The target is a bacterial ABM domain-containing protein. The site considered here lies near its C-terminus, where a helical stretch bearing both charged and hydrophobic side chains runs through a loop into a strand.

Target sequence: MATERKIGAFLEITMKVNESDRVAAASVYTKYRQPFLDTIAGAASKQLLVREEDVQVLHGFTSLAEAEGYLKSDLFNQDVVVELKPFFQAAPDIKIYSVVG

The starting binder is an antibody Fv: VH: QVQLVQSGAEVKKPGSSVKVSCKASGGTFDKYKFNWVRQAPGQGLEWMGGIRPDRGTANYAQKFQGRVTITADKSTSTAYMELSSLRSEDTAVYYCARQSIIYVEPSNGLVVWGQGTTVTVSS VL: QSVLTQPPSASGTPGQRVTISCSGSSSNKGRFVINWYQQLPGTAPKLLIYDFFYRASGVPDRFSGSKSGTSASLAISGLQSEDEADYYCAARDGKSRNTVFGGGIKLTVL

Numbering is sequential along each chain. Binder residues are marked VH or VL, and unmarked residues belong to the target. Each round alters the parent, the best design so far. All structures and effects on binding come from computation, and none has been measured.

## Round 1: VL 31 and 97

VL R31Y/R97V has a neutral predicted effect, and the parent stays. VL Arg97 bonds to the Gln78 backbone and forms a salt bridge with Asp79, whereas valine holds no lasting contact. However, VL Tyr31 now rests against Val82 and Glu83, and VL Lys95 takes over the pairing with Asp79, so gains may offset losses.

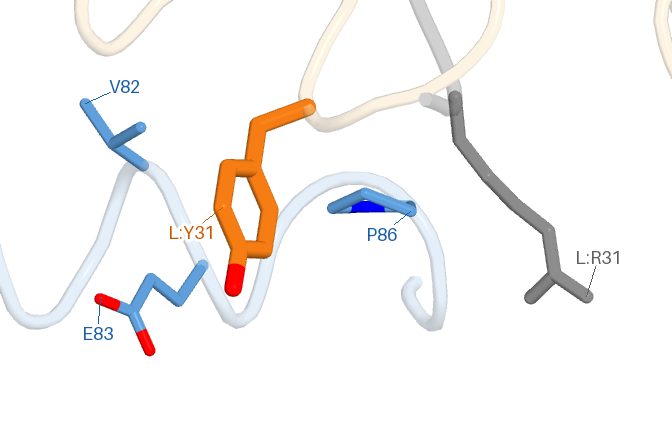
VL R31Y near target Val82, Glu83 and Pro86 (blue), with the old side chain (gray) overlaid on the pose of the new one (orange). Dashes in these pictures mark polar contacts in a single prediction; the text follows the consensus of the predictions, so the two can differ.

## Round 2: VL 97

With VL R97N alone, predicted binding is essentially unchanged, and the change is not kept. Asparagine gives up the contacts with Gln78 and Asp79, which suggests that the arginine's salt bridge contributes little overall.

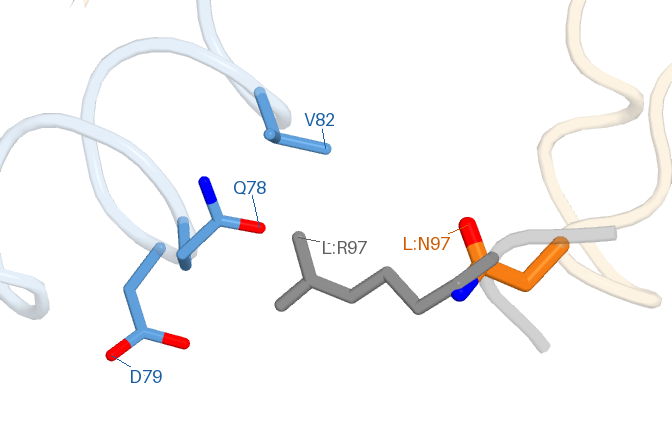
VL R97N beside target Gln78, Asp79 and Val82.

## Round 3: VL 51 and 53

VL D51Q/F53V is a far poorer predicted binder. In the parent, VL Asp51 pairs with Lys85 and VL Phe53 lies against Gln89. The variant removes both the charge and the ring, but it cannot be placed reliably on the target, so its contacts are unknown.

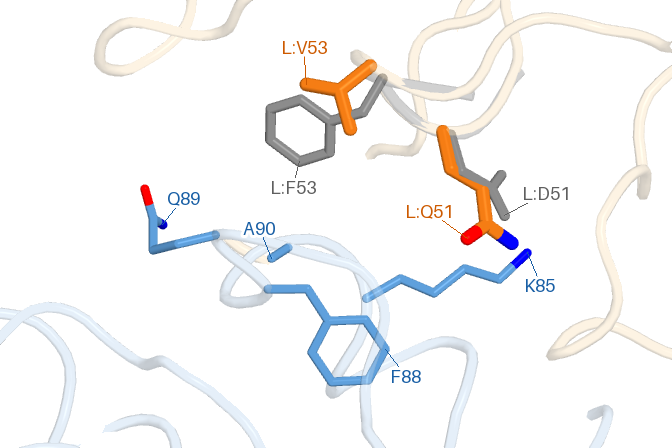
VL D51Q/F53V superimposed on the parent's pose, with target Lys85, Phe88, Gln89 and Ala90.

## Round 4: VH 101 and 103

The predicted effect of VH I101Q/Y103T is strongly negative, and no dependable pose emerges. VH Ile101 bonds to Gln78 through backbone hydrogen bonding, while VH Tyr103 spans Phe76, Val81, Lys85 and Pro92. Threonine is probably too small for that largely hydrophobic patch, although either change could be responsible.

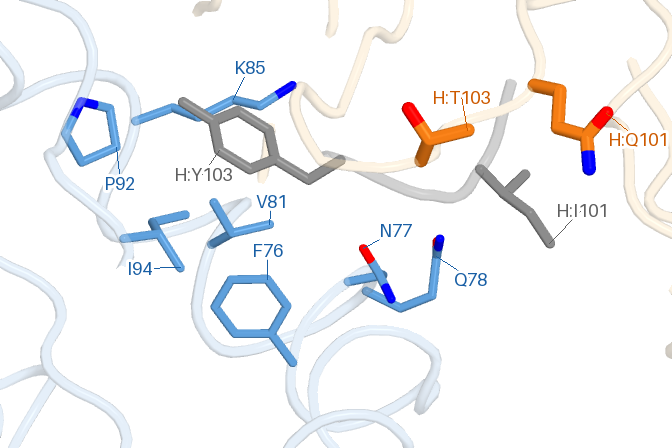
VH I101Q/Y103T placed on the parent's pose, with target residues including Phe76, Gln78, Val81 and Pro92.

## Round 5: VH 55 and 102

VH R55K/I102T gives a poorer predicted binder. VH Lys55 preserves the salt bridge to Asp74 without the arginine's additional packing, and VH Thr102 touches Asn77 where isoleucine lay against Lys72. Reduced packing at this end of the site may explain the decline.

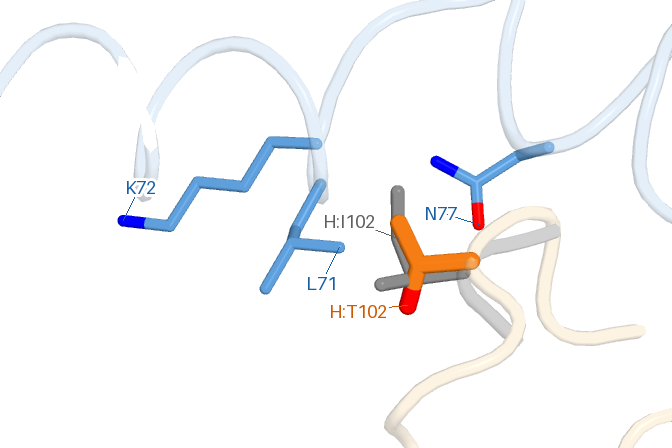
VH I102T with target Leu71, Lys72 and Asn77.

## Round 6: VH 104 and VL 92

For VH V104L with VL R92W, the predicted effect is positive, and the variant becomes the parent. VH Leu104 reaches Leu71 and Ile94, where the shorter valine only grazed the surface. VL Trp92 replaces a positive charge near Lys85 with a ring that covers Val82 and Lys85, although VH Tyr103 loses its own Lys85 contact. Better hydrophobic burial and relief of repulsion may both contribute.

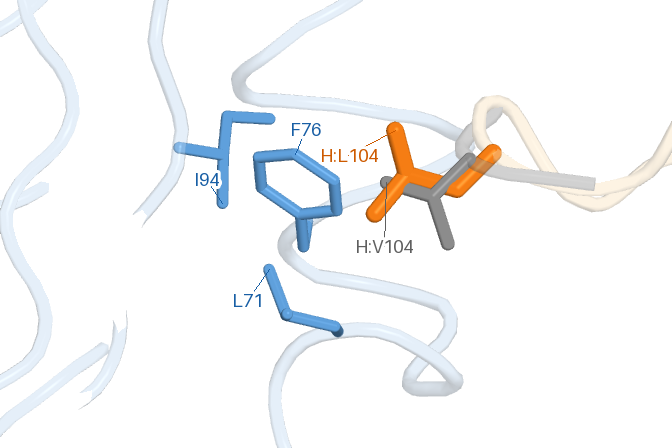
VH V104L among target Leu71, Phe76 and Ile94.

## Round 7: VH 55 and VL 53

Combining VH R55S with VL F53V yields a much poorer predicted binder. Serine loses the Asp74 salt bridge, and valine loses Gln89. Neighbouring VL contacts with Pro86 and Ala91 also disappear, suggesting a wider loosening along the target loop.

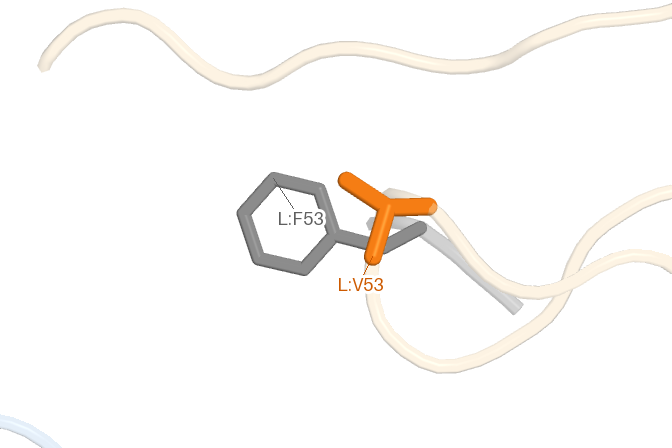
VL F53V, with the old binder overlaid on the new pose and no target residue near enough to draw.

## Round 8: VH 101

VH I101L has a positive predicted effect and is carried forward. Leucine retains the backbone hydrogen bond with Gln78 and adds packing against that residue. Because the two side chains are isomers, the gain probably reflects a better-fitting shape.

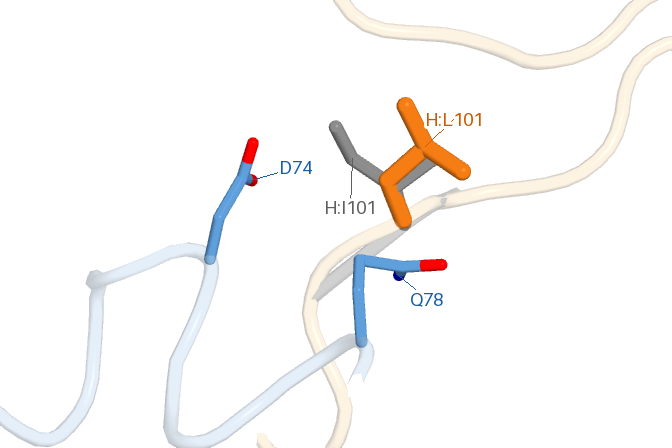
VH I101L near target Asp74 and Gln78.

## Round 9: VH 55 and VL 54

VH R55K with VL Y54S makes a better predicted binder, which becomes the parent. The Asp74 salt bridge survives, while serine only brushes Ala91, on which tyrosine rested. VH Leu104 picks up Leu71, but VL Phe53 loses Phe88 and VL Trp92 loses Lys85. These contacts do not readily explain the gain. Lysine appears acceptable at VH 55, which points tentatively to the threonine as the difficulty in round 5.

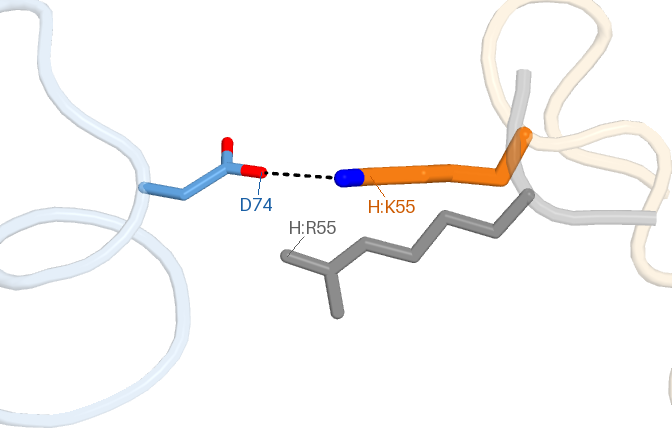
VH R55K beside target Asp74.

## Round 10: VL 53

On its own, VL F53P has a strongly negative predicted effect. Packing against Gln89 and Ala90 vanishes, along with the contact of VL Val33 with Pro86 and the bond from VL Lys67 to the Phe88 backbone. Proline may distort the binder's loop, but both valine-containing variants also fare badly, so the missing ring is the simplest shared explanation.

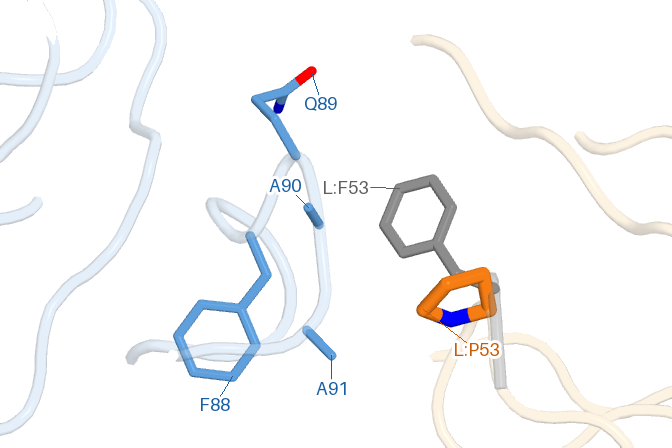
VL F53P with target Phe88, Gln89, Ala90 and Ala91.

## Round 11: VH 52 and 103

The VH R52Q/Y103T variant is a far poorer predicted binder. Glutamine forfeits the salt bridge between VH Arg52 and Asp74. VH Thr103 bonds to Asn77 and touches Val81 and Lys85, but misses Phe76 and Pro92. The added hydrogen bonding apparently cannot repay these combined losses.

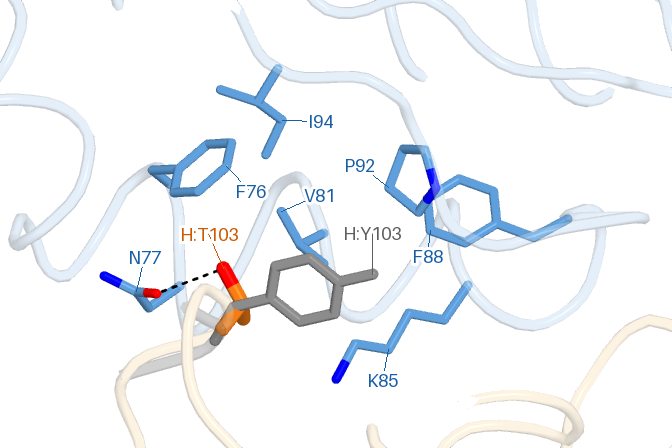
VH Y103T amid target residues including Phe76, Asn77, Val81 and Pro92.

## Round 12: VH 99 and VL 32

Together, VH Q99R and VL F32Y have a positive predicted effect, and both are retained. Neither offers an obvious reason: VH Arg99 brings a like charge near Lys85 from a previously unengaged position, and either ring at VL 32 only skims Pro86. The benefit may be indirect, since VH Lys31 now engages Asp74 and the Lys72 backbone, and VL Phe53 regains Phe88.

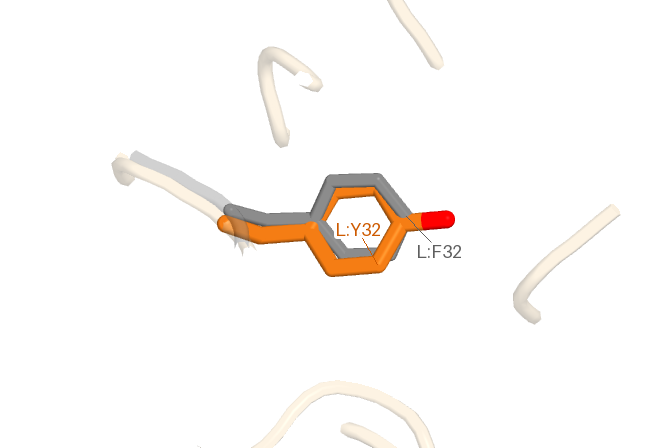
VL F32Y, with no target residue close enough to be shown.

## Round 13: VH 102 and 103

The predicted effect of VH I102L/Y103L is negative. VH Leu102 keeps the Lys72 contact, but VH Leu103 settles against Asn77, Val81 and Val82, leaving the tyrosine's partners Phe76, Pro92 and Ile94. VH Leu104 partly fills in while losing Leu71, and VH Lys31 disengages. The rearrangement seems an incomplete substitute for the ring.

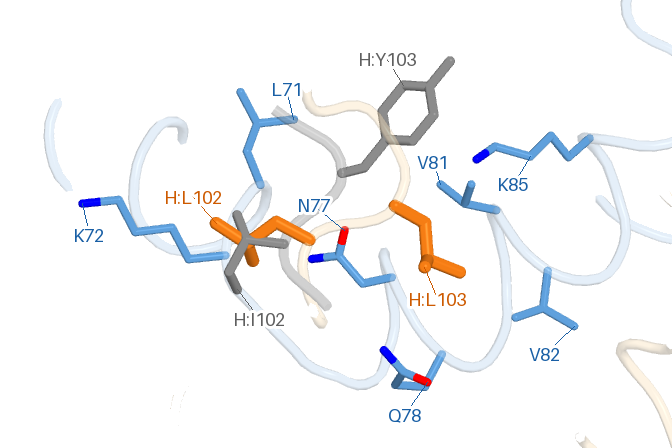
VH I102L/Y103L with target residues including Lys72, Asn77, Val81 and Val82.

## Round 14: VH 102 and 103

VH I102N/Y103M produces a much poorer predicted binder. Asparagine leaves Lys72, and VH Lys31 again loses its bonds. Methionine contacts Asn77, Val81 and Lys85 but not Phe76, Pro92 or Ile94, suggesting that a flexible hydrophobic chain cannot reproduce the tyrosine's broad, flat fit.

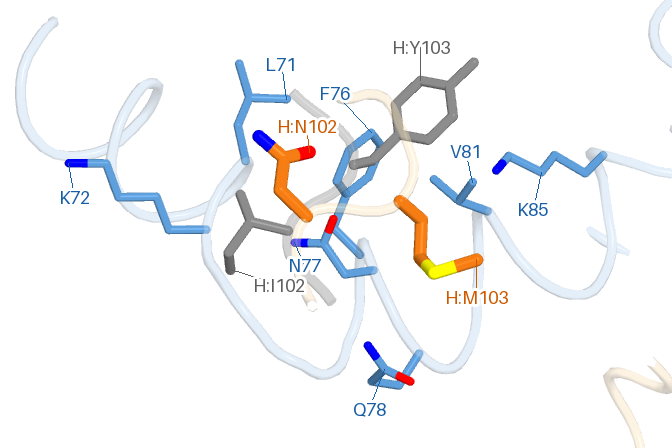
VH I102N/Y103M with target residues including Lys72, Asn77, Val81 and Lys85.

## Round 15: VH 103 and VL 52

Pairing VH Y103Q with VL F52Y has a negative predicted effect. Glutamine hydrogen-bonds to Asn77 and Lys85 but gives up Phe76, Pro92 and Ile94, and VH Lys31 detaches. VL 52 goes from marginal contact to none that persists, making the loss of VH Tyr103 the likelier cause.

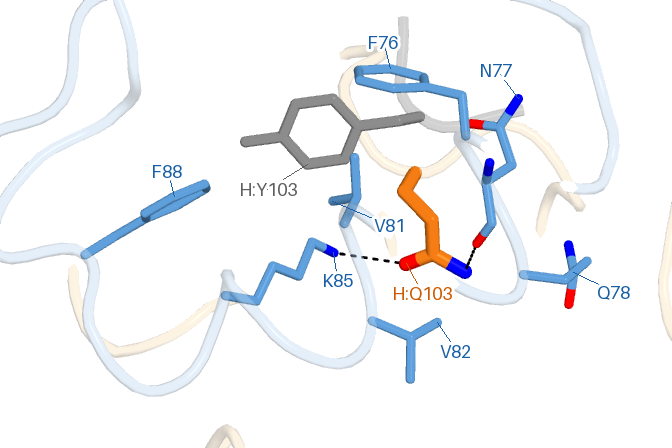
VH Y103Q near target residues including Phe76, Asn77, Val81 and Lys85.

## Round 16: VH 102 and 106

VH I102Q/P106Y is a better predicted binder and replaces the parent. Glutamine only grazes Lys72, against which isoleucine packed, and neither residue at VH 106 makes lasting contact. VH Lys31 loses its bonds, but the surroundings of Lys85 improve: VH Ser107 hydrogen-bonds to it, VL Trp92 covers it again, and VH Arg99 is no longer close. Replacing the proline may let CDR-H3 settle differently, although neither change is tested alone.

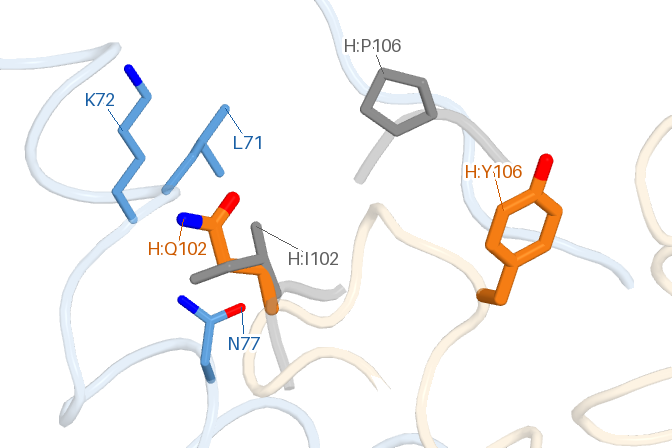
VH I102Q/P106Y with target Leu71, Lys72 and Asn77.

## Round 17: VH 103 and VL 32

For VH Y103I with VL Y32V, the predicted effect is strongly negative. VL 32 remains at the fringe of Pro86, while VH Ile103 lies along Asn77, Val81, Val82 and Lys85, leaving Phe76 and Pro92 to VH Leu104. VH Ser107 and VL Trp92 both lose Lys85, so the tyrosine at VH 103 may also help position its neighbours.

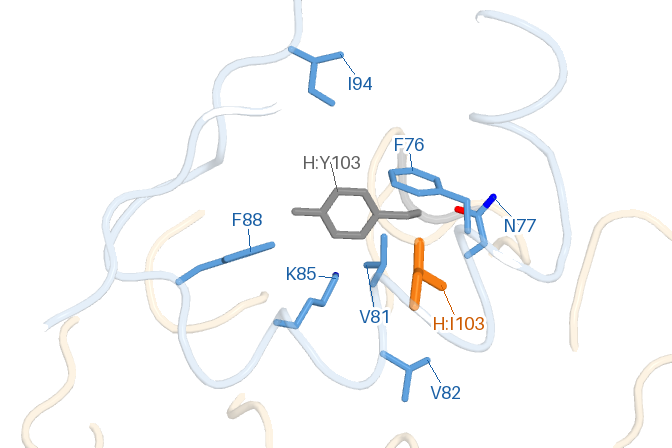
VH Y103I among target residues including Phe76, Val81, Val82 and Lys85.

## The resulting design

The best design comes from round 16 and is a far better predicted binder than the starting Fv. It carries VH R55K/Q99R/I101L/I102Q/V104L/P106Y and VL F32Y/Y54S/R92W.

Its sequence is: VH: QVQLVQSGAEVKKPGSSVKVSCKASGGTFDKYKFNWVRQAPGQGLEWMGGIRPDKGTANYAQKFQGRVTITADKSTSTAYMELSSLRSEDTAVYYCARRSLQYLEYSNGLVVWGQGTTVTVSS VL: QSVLTQPPSASGTPGQRVTISCSGSSSNKGRYVINWYQQLPGTAPKLLIYDFFSRASGVPDRFSGSKSGTSASLAISGLQSEDEADYYCAAWDGKSRNTVFGGGIKLTVL

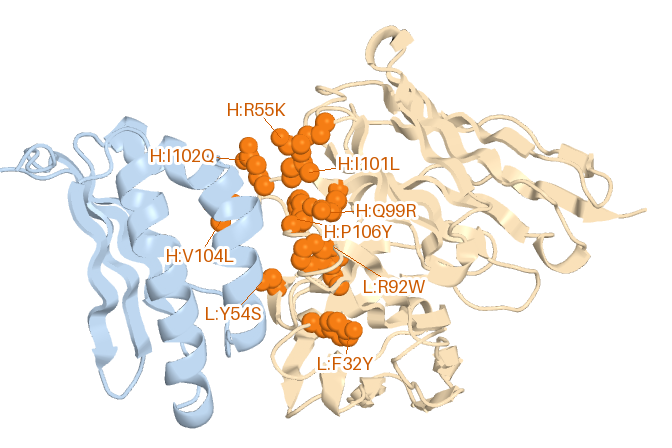
The final complex, with the target pale blue, the binder pale orange and side chains that differ from the start as orange spheres.

The predictions favor two aromatic anchors: tyrosine at VH 103 across Phe76, Val81 and Pro92, and phenylalanine at VL 53 along Phe88, Gln89 and Ala90. Every variant lacking either is a poorer predicted binder, although VH Tyr103 is never changed alone. Around Lys85, they favor an acid at VL 51, a large neutral ring at VL 92, a hydroxyl at VH 107 and a small hydrophobic side chain at VL 33, with VL Lys67 bonding to the nearby target backbone. These preferences rest on modelled contacts and paired changes.

Leucine is favored at VH 101, beside Gln78, and possibly at VH 104, whose benefit is not separated from that of VL Trp92. VL 97 tolerates substitution despite its contacts. The predictions argue against trading either anchor for an aliphatic or polar side chain, even one that adds hydrogen bonds. More tentatively, they discourage removing the positive charges at VH 52 and VH 55, although their salt bridges to Asp74 are not among the final modelled contacts.